Notebook on a minibinder for the actinomycete tail terminator

The target is the tail terminator protein from Actinomycetes, possibly one domain of it.

Target sequence: MTLLEEFARLLQEFGLGSYQPAGGGTIVLAVPPATPDAVLVLTRAAGLDADSTLPYDTPTVQVRVRGAVKDAVGAEGTAQAVYDALHGLGSRALPGGTWLVLGLATGGGPVYAGRDSADRDQWDVSFRMELHRPVGNRR

Starting binder sequence: MELKFIIQKSKELKVYKGGELVVHSFVYAKDDKGNVLIINIKKYEDSESARVHLIDKDNKPLDIEVDLEIEEDIIEAKVKILN

Co-folded model of the target and the binder:
């Protein structure tokens, strides 16, 4: 299970959408689908370099919230809900066995990311995730 | 039992919530046996709350009662494992 899959399943557990590994859910990894209109798109971005002996990683996880057509209030509301669910979340196991030590939103929370050509508003919520993952050479 | 942890990572953030300053912090510490101690603290004006987890070398959380003494980067922990 990848890290983004762990967060997709976590967001589903919080009632913020559905993740389906075969596709067709409202929580998707990396690539925004043509449909459905309202989705959460998870990406992983650069974090901090990790020590070679400490099983502690600090990646950035970004959630792009895309709203329904011409539903600006709904898009912002969902972005706020994602922020509220993950900001300050910590000291728990993730669905794949990674430990979330602490998740903190960056950039002050949800950031408007524009309206696409189908009139769907987009918001980004980015998190610095503090993770304990004792695998491989750092176990 | 008694365990000695060395703090490896810690962070303190000042966050305003409803006009109140909240200090949110965490400690990630490791002992010489592969155990990890994770402490998350939220400190409000009139109160504080803490969550403590002890994770063993096999990445398994232990159900515990713990008494912690912290000085600089050293945590002395008196741990009782619950079954």
């Amino acid at each position: 299970m990848t890290l983004l899959e762990e967060f997709a399943r976590l967001l589903q557990e919080f009632g913020l959408g559905s993740y389906q590994p075969a596709g067709g859910g409202t929580i998707v990894l990396a690539v925004p689908p043509a449909t459905p209109d309202a989705v959460l798109v998870l990406t992983r971005a650069a974090g901090l370099d990790a020590d070679s002996t400490l099983p502690y990683d600090t990646p950035t996880v970004q959630v792009r919230v895309r709203g329904a057509v011409k539903d600006a209030v709904g898009a912002e509301g969902t972005a706020q809900a994602v922020y509220d669910a993950l900001h300050g979340l910590g000291s728990r196991a993730l669905p794949g066995g990674t430990w979330l030590v602490l998740g903190l939103a960056t950039g002050g929370g949800p950031v408007y990311a524009g309206r696409d050509s189908a009139d769907r508003d987009q918001w980004d919520v980015s998190f610095r995730m503090e993770l304990h993952r004792p695998v491989g050479n750092r176990r | 039992m008694e365990l000695k942890f060395i703090i490896q990572k810690s962070k303190e953030l000042k966050v305003y919530k409803g006009g109140e300053l909240v200090v949110h912090s965490f400690v990630y510490a490791k002992d010489d046996k592969g155990n990890v101690l994770i402490i998350n603290i939220k400190k409000y004006e009139d109160s504080e709350s803490a969550r403590v987890h002890l994770i063993d070398k096999d990445n398994k959380p232990l159900d515990i009662e713990v008494d912690l003494e912290i000085e600089e980067d050293i945590i002395e922990a008196k741990v009782k494992i619950l079954n």

The structures and the effects reported here were all computed: each effect comes from how a structure prediction model judged the interface, and no experiment has confirmed any of them.

The first candidate carried K11L on strand 1 of the binder and K42E on strand 3. Computed binding went down sharply against the parent sequence, which stayed unchanged. Lys11 had only grazed the target's Leu104 and Glu130, and Lys42 the target's Gly88. The model could not place the pair confidently, so no new contacts can be read. Both swaps removed a positive charge, which may have mattered near Glu130, but the two effects cannot be separated.

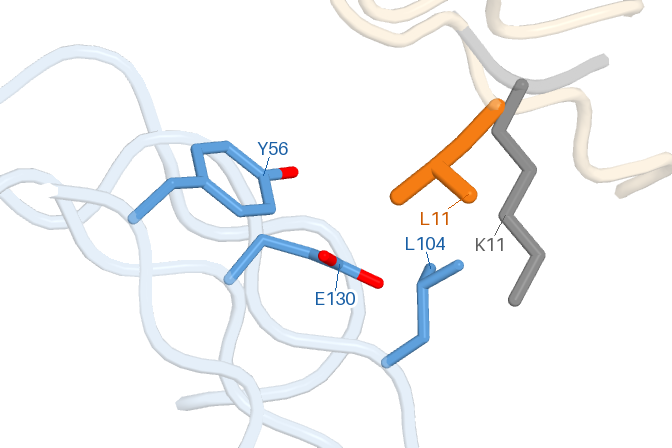
Close-up of K11L laid onto the earlier design's pose, with the old side chain gray, the new one orange and target residues Tyr56, Leu104 and Glu130 blue. Here and below, any dashes link polar atoms that lie close in one sampled model; some don't hold up in repeat predictions, and the text doesn't count them.

Next came I38L and N40Y, both on strand 3, and the pair is predicted to be strongly deleterious. The parent sequence was kept. Its Ile38 lay against the target's Val101, while Asn40 touched the target's Ser91 and hydrogen-bonded to the backbone of Val101. The new interface was too uncertain to interpret. Tyrosine is much larger than asparagine and may not have fitted there, though I38L could also have contributed.

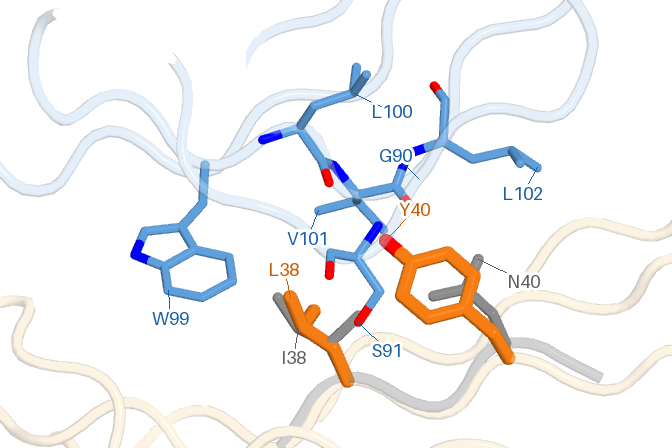
Close-up of N40Y and I38L laid onto the earlier design's pose, with target residues Gly90, Ser91, Trp99, Leu100, Val101 and Leu102.

Two strand 2 swaps followed, F26L and Y28N. They are predicted to destabilize the complex by a wide margin, and neither was carried forward. In the parent sequence, Phe26 touched the target's Tyr56, Val101, Leu102 and Glu130, and Tyr28 met Leu54, Tyr56 and His132, with a hydrogen bond to His132. Both swaps gave up an aromatic ring, a plausible reason for the drop, although the model offered no reliable pose to check it.

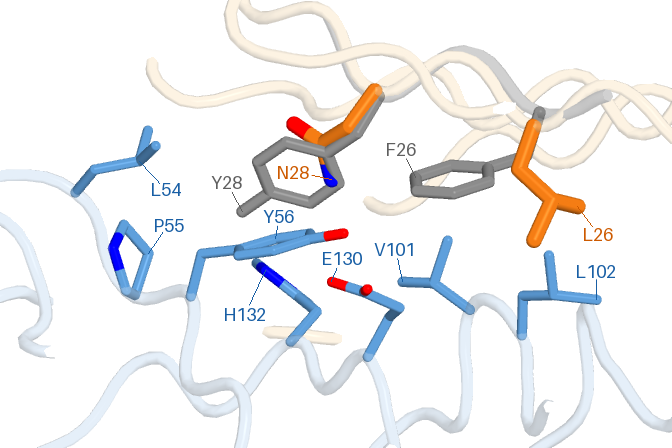
Close-up of Y28N and F26L laid onto the earlier design's pose, with target residues Leu54, Pro55, Tyr56, Val101, Leu102, Glu130 and His132.

I55V on strand 4 and N59L in the following loop were then tried together, and computed binding went down plainly. The parent sequence remained in place. Position 55 moved from the target's Trp99 to His132. Position 59 still touched the target's Pro134 but lost its hydrogen bond to the backbone of Gly97, which leucine's side chain cannot make. That loss may explain part of the result; a new salt bridge between the binder's Lys11 and the target's Glu130 did not make up for it.

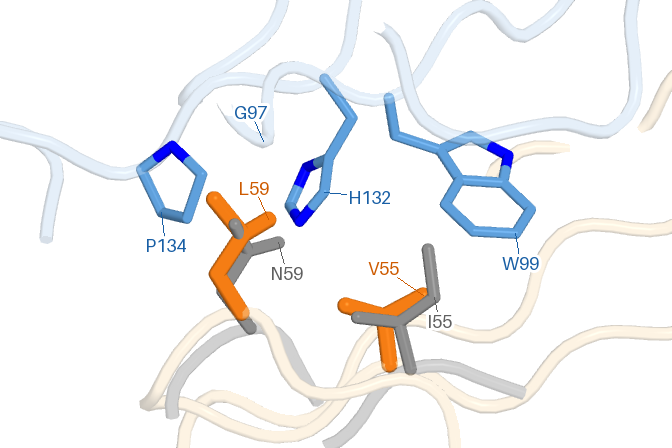
Close-up of N59L and I55V, with target residues Gly97, Trp99, His132 and Pro134.

The candidate with F26D and V36T, on strands 2 and 3, is predicted to be strongly deleterious, so the parent sequence stood. Phe26 had its broad contact with the target's Tyr56, Val101, Leu102 and Glu130, and Val36 lay against His132. No dependable pose emerged. Aspartate is small and charged, a likely poor match for those greasy neighbors and for the negative Glu130, but V36T was not tested separately.

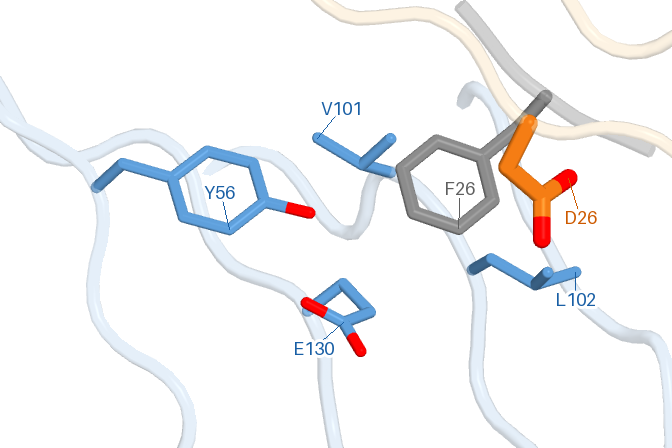
Close-up of F26D laid onto the earlier design's pose, with target residues Tyr56, Val101, Leu102 and Glu130.

With K9G on strand 1 and F26E on strand 2, computed binding fell by a large amount, and both swaps were dropped. Lys9 had touched the target's Leu54 and Tyr56, contacts glycine has no side chain to keep. Glutamate at 26 would put a negative charge near the target's Glu130. Either could have hurt, and the model's uncertainty about the interface leaves their shares open.

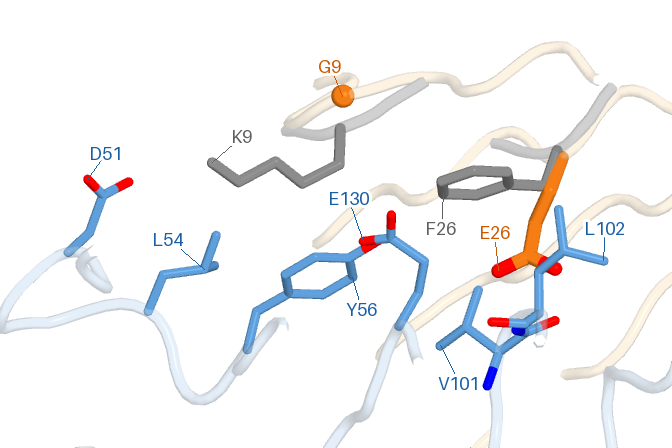
Close-up of F26E and K9G laid onto the earlier design's pose, with target residues Asp51, Leu54, Tyr56, Val101, Leu102 and Glu130.

R51L on strand 4 and P61V in the loop after it made up the following candidate. The pair is predicted to be beneficial, a clear gain, and both swaps entered the parent sequence. Arg51 had rested on the target's Ser91, whereas Leu51 only brushed it; Val61 kept proline's contact with the target's Trp99. The binder's His53 lost a hydrogen bond to Ser91, and Lys11 gained a salt bridge with Glu130. That opposite-charge pairing may have helped, but the gain cannot be assigned to either swap.

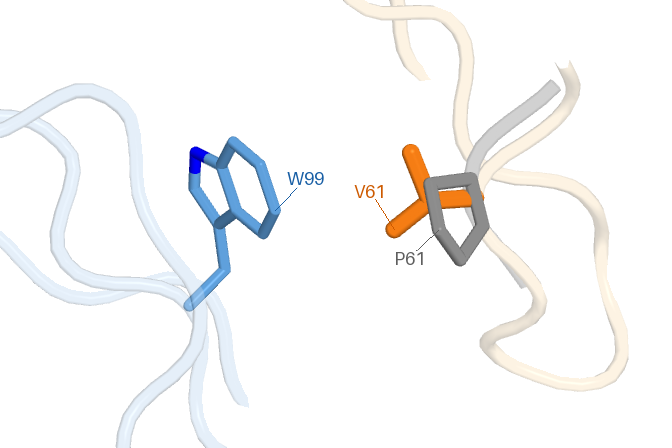
Close-up of P61V, with target residue Trp99.

On this new parent sequence, F26M and V61W were combined, and the result is predicted to be strongly destabilizing. The parent did not change. Met26 still reached the target's Tyr56, Val101, Leu102 and Glu130, and Trp61 still met Trp99. The binder's Asn40 and His53 even gained contacts with Ser91. The listed contacts therefore do not explain the drop.

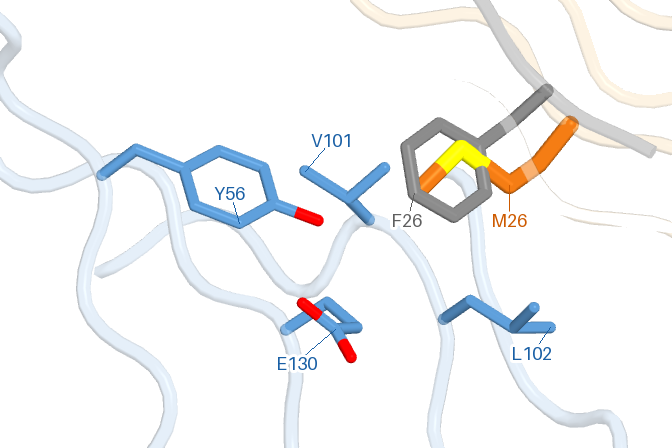
Close-up of F26M, with target residues Tyr56, Val101, Leu102 and Glu130.

I38G and H53Y, on strands 3 and 4, are together predicted to be highly deleterious, and the parent sequence was retained. Its Ile38 touched the target's Trp99 and Val101; its His53 touched Ser91 and Trp99. Glycine removes the whole greasy side chain at 38, a reasonable suspect, but the pose was unreliable and H53Y may share the blame.

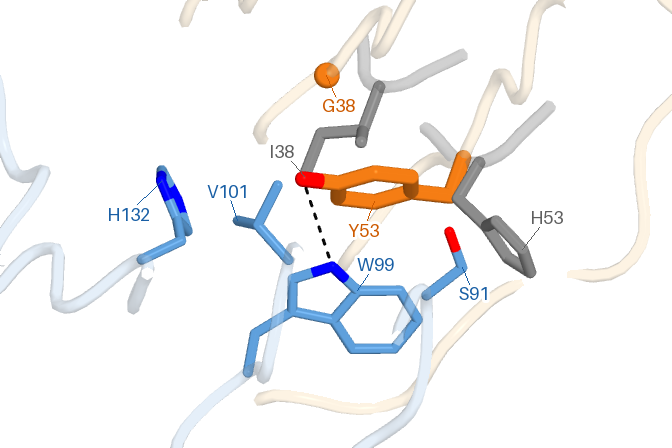
Close-up of H53Y and I38G, with target residues Ser91, Trp99, Val101 and His132.

For Y28F on strand 2 with V61L in the loop, computed binding went down steeply, leaving the parent sequence as it was. Tyr28 had hydrogen bonds to the target's His132 and to the backbone of Pro55, along with contacts to Leu54 and Tyr56. Phenylalanine keeps the ring but lacks the hydroxyl for those bonds, which may have been costly. Val61's contact with Trp99 could not be followed either, as the model was unsure of the new interface.

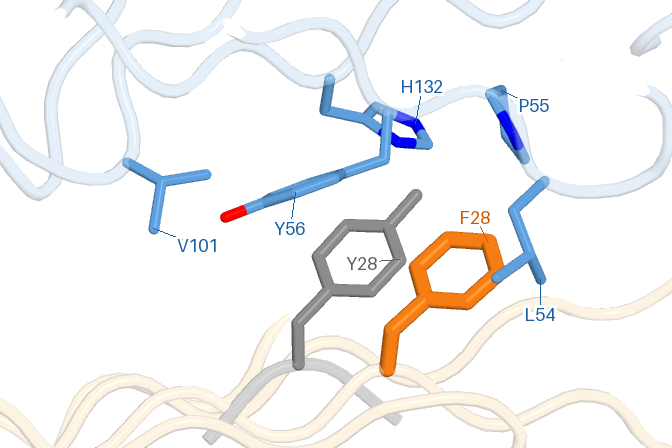
Close-up of Y28F, with target residues Leu54, Pro55, Tyr56, Val101 and His132.

N40M on strand 3 and N59V in the loop formed another pair, predicted to destabilize the complex severely. Neither was kept. In the parent sequence, Asn40 hydrogen-bonded to the target's Ser91 and to the backbone of Val101, and Asn59 to the backbone of Gly97. Methionine and valine side chains cannot replace those bonds, a likely handicap, though no trustworthy pose showed how the partners rearranged.

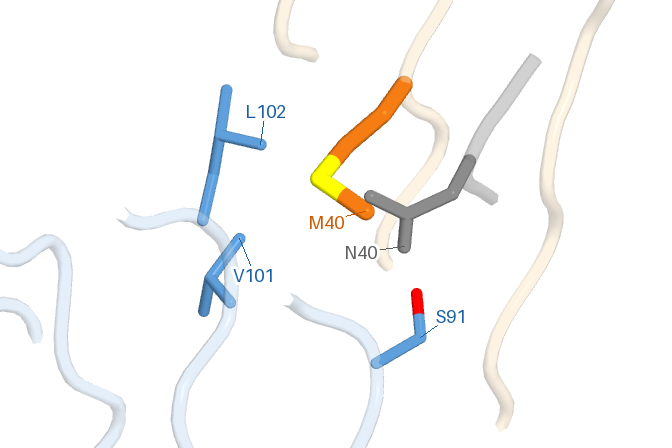
Close-up of N40M, with target residues Ser91, Val101 and Leu102.

Q8H and K11L, both on strand 1, are predicted to be neutral together, and the parent sequence was left alone. His8 kept glutamine's contact with the target's Leu54. Leu11 gave up the salt bridge with Glu130 and lightly touched Leu102 and Leu104 instead. Those greasy neighbors may have partly repaid the lost charge pairing.

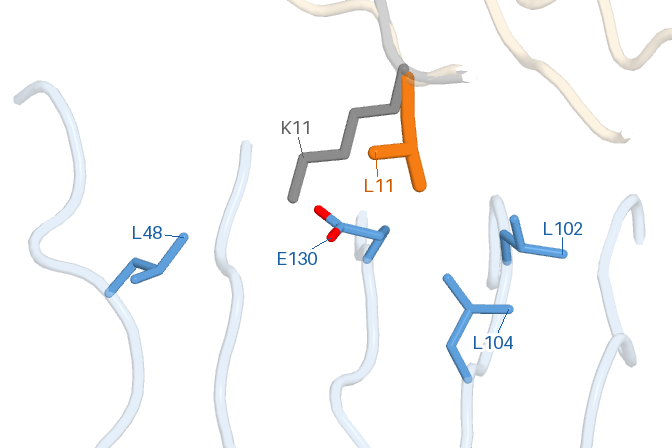
Close-up of K11L, with target residues Leu48, Leu102, Leu104 and Glu130.

L51V on strand 4 and V61A in the loop left computed binding essentially level, so the parent sequence still stood. Val51 grazed the target's Ser91 as leucine had, and Ala61 still reached Trp99. Elsewhere, the binder's Ile38 and His53 gained contacts with Ser91, while Phe26 lost Tyr56, Asn40 lost its bond to Ser91 and Ile55 lost His132. These gains and losses may have balanced.

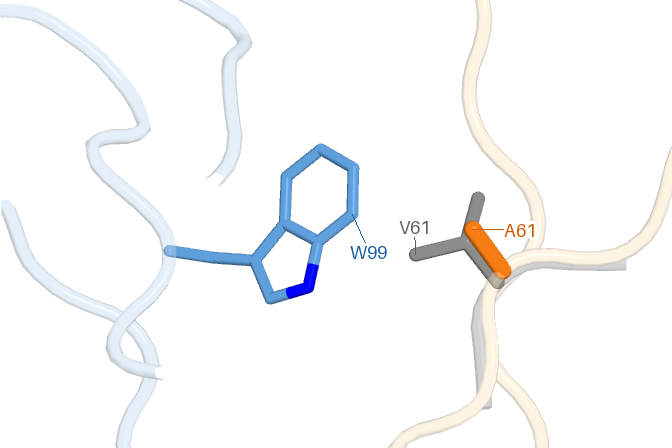
Close-up of V61A, with target residue Trp99.

The candidate joining Y28V on strand 2 to N59Y in the loop is predicted to be strongly deleterious, and it was set aside. Valine has neither the ring nor the hydroxyl with which Tyr28 met the target's Leu54, Tyr56, His132 and the backbone of Pro55. Asn59's bond to the backbone of Gly97 was also put at risk. The model settled on no clear interface, so the damage cannot be divided between them.

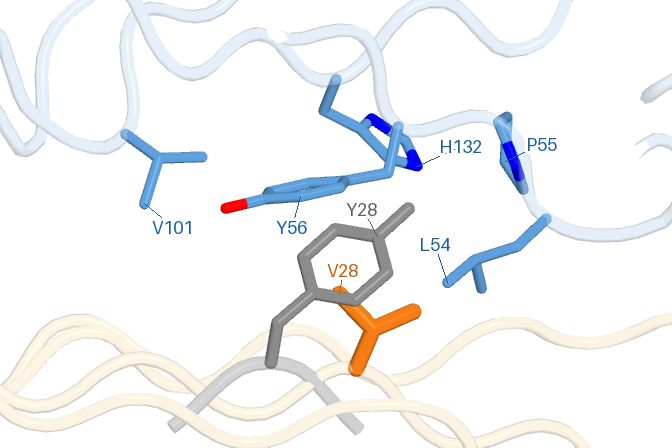
Close-up of Y28V, with target residues Leu54, Pro55, Tyr56, Val101 and His132.

Y28F then appeared with N40K on strand 3, and computed binding dropped heavily. The parent sequence carried on unchanged. Phe28 could not form the tyrosine's hydrogen bonds to the target's His132 and the backbone of Pro55. Lys40 replaced a compact, neutral side chain, bonded to Ser91 and the backbone of Val101, with a long, charged one. Both changes are plausible causes, but the pose was too doubtful to tell.

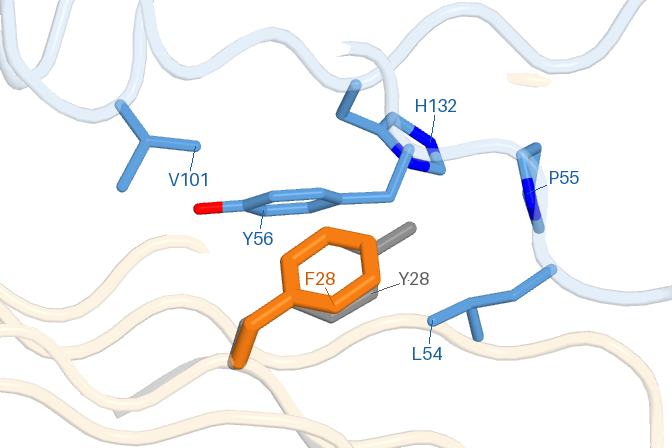
Close-up of Y28F laid onto the earlier design's pose, with target residues Leu54, Pro55, Tyr56, Val101 and His132.

L13W on strand 1 and N40V on strand 3 came out as predicted neutral, and the parent sequence was not altered. Trp13 kept the target's Leu104 and added Leu102, as a larger greasy side chain might. Val40 lost both of asparagine's hydrogen bonds and only skimmed Ser91, while the binder's Ile38 lost Trp99. The added contact may have offset these losses.

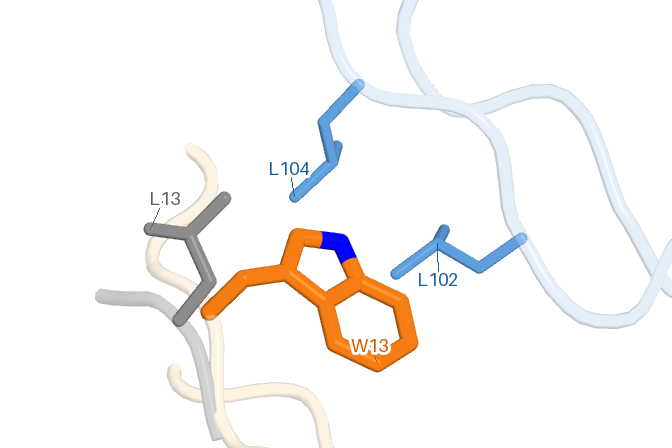
Close-up of L13W, with target residues Leu102 and Leu104.

L13A on strand 1 and K30N on strand 2 are together predicted to stabilize the complex, a clear improvement, and both passed into the parent sequence. Ala13 still touched the target's Leu104, and position 30 stayed at the edge, near Leu54. The binder's Val15 gained His87 and His24 gained Gly88. Less bulk at 13 may have let these neighbors settle closer, but K30N was never separated from it.

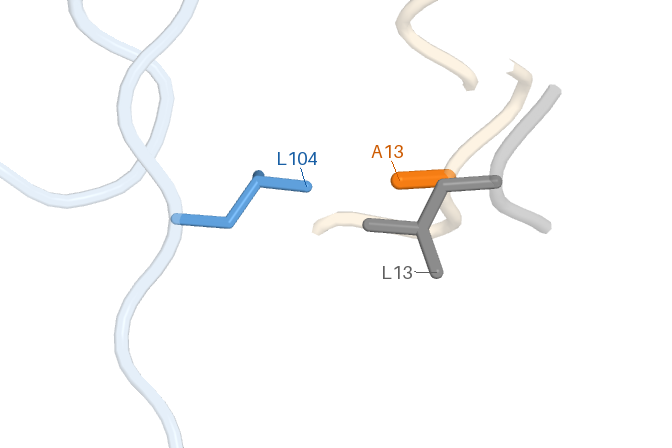
Close-up of L13A, with target residue Leu104.

K17E on strand 1 was paired with N40V on strand 3, and this candidate is predicted to be deleterious, by a plain margin. The parent sequence kept Lys17 and Asn40. Glu17 touched the target's His87, but it replaced a positive charge near the target's Asp84 with a negative one. Val40 again lost the hydrogen bonds to Ser91 and the backbone of Val101. Contacts from Ala13 to Leu104 and from His24 to Gly88 also disappeared. Either swap could have contributed.

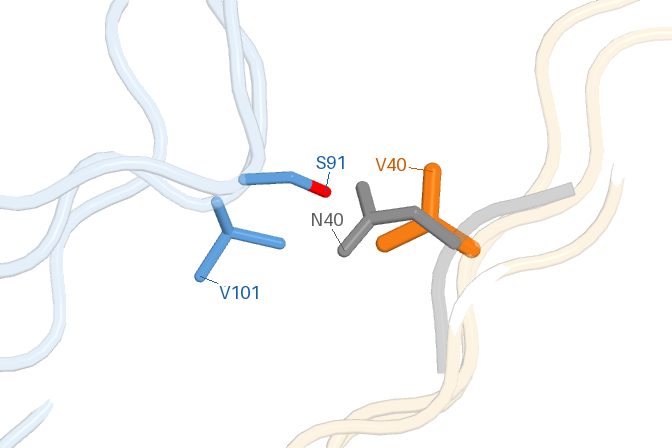
Close-up of N40V, with target residues Ser91 and Val101.

The best design overall was therefore the parent sequence carrying R51L, P61V, L13A and K30N, with computed binding far above that of the starting binder.

Final binder sequence: MELKFIIQKSKEAKVYKGGELVVHSFVYANDDKGNVLIINIKKYEDSESALVHLIDKDNKVLDIEVDLEIEEDIIEAKVKILN

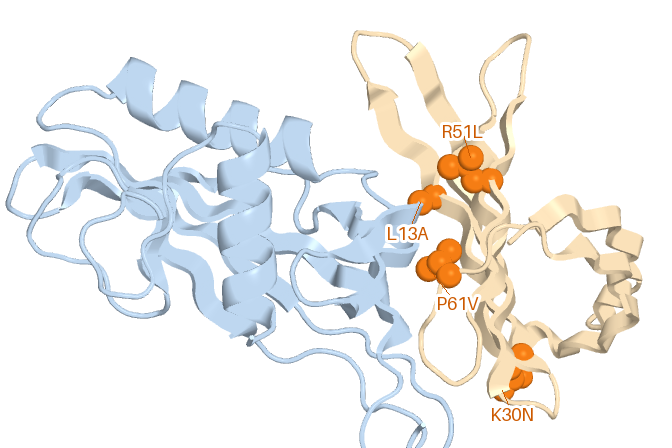
The whole final complex, with the target pale blue, the binder pale orange and the side chains that differ from the start shown as orange spheres.

Taken together, the predictions favor a binder that keeps a large aromatic at 26, against the target's Tyr56, Val101, Leu102 and Glu130, and a tyrosine at 28, where both ring and hydroxyl are used near Leu54, Tyr56 and His132. Leucine, methionine and acidic residues at 26, and phenylalanine, valine and asparagine at 28, all appeared in candidates with large predicted losses, though always beside a second swap. Greasy Ile38, facing Trp99 and Val101, also looks worth keeping.

Asparagine suits positions 40 and 59, where it can bond to the backbones of Val101 and Gly97. The case at 40 is softer, since valine there was once neutral alongside L13W. Position 61 favors a modest greasy side chain against Trp99: valine came with a gain and alanine held level, while tryptophan and leucine appeared only in poor pairs. At 13, small alanine came with a gain and bulky tryptophan with no change. A positive charge at 11 can pair with Glu130, but leucine was tolerated once, so it is helpful rather than clearly essential. What to avoid, on these predictions, is acidic side chains near Glu130 or Asp84, and trading the bonded tyrosine or asparagines for side chains that cannot make the same bonds.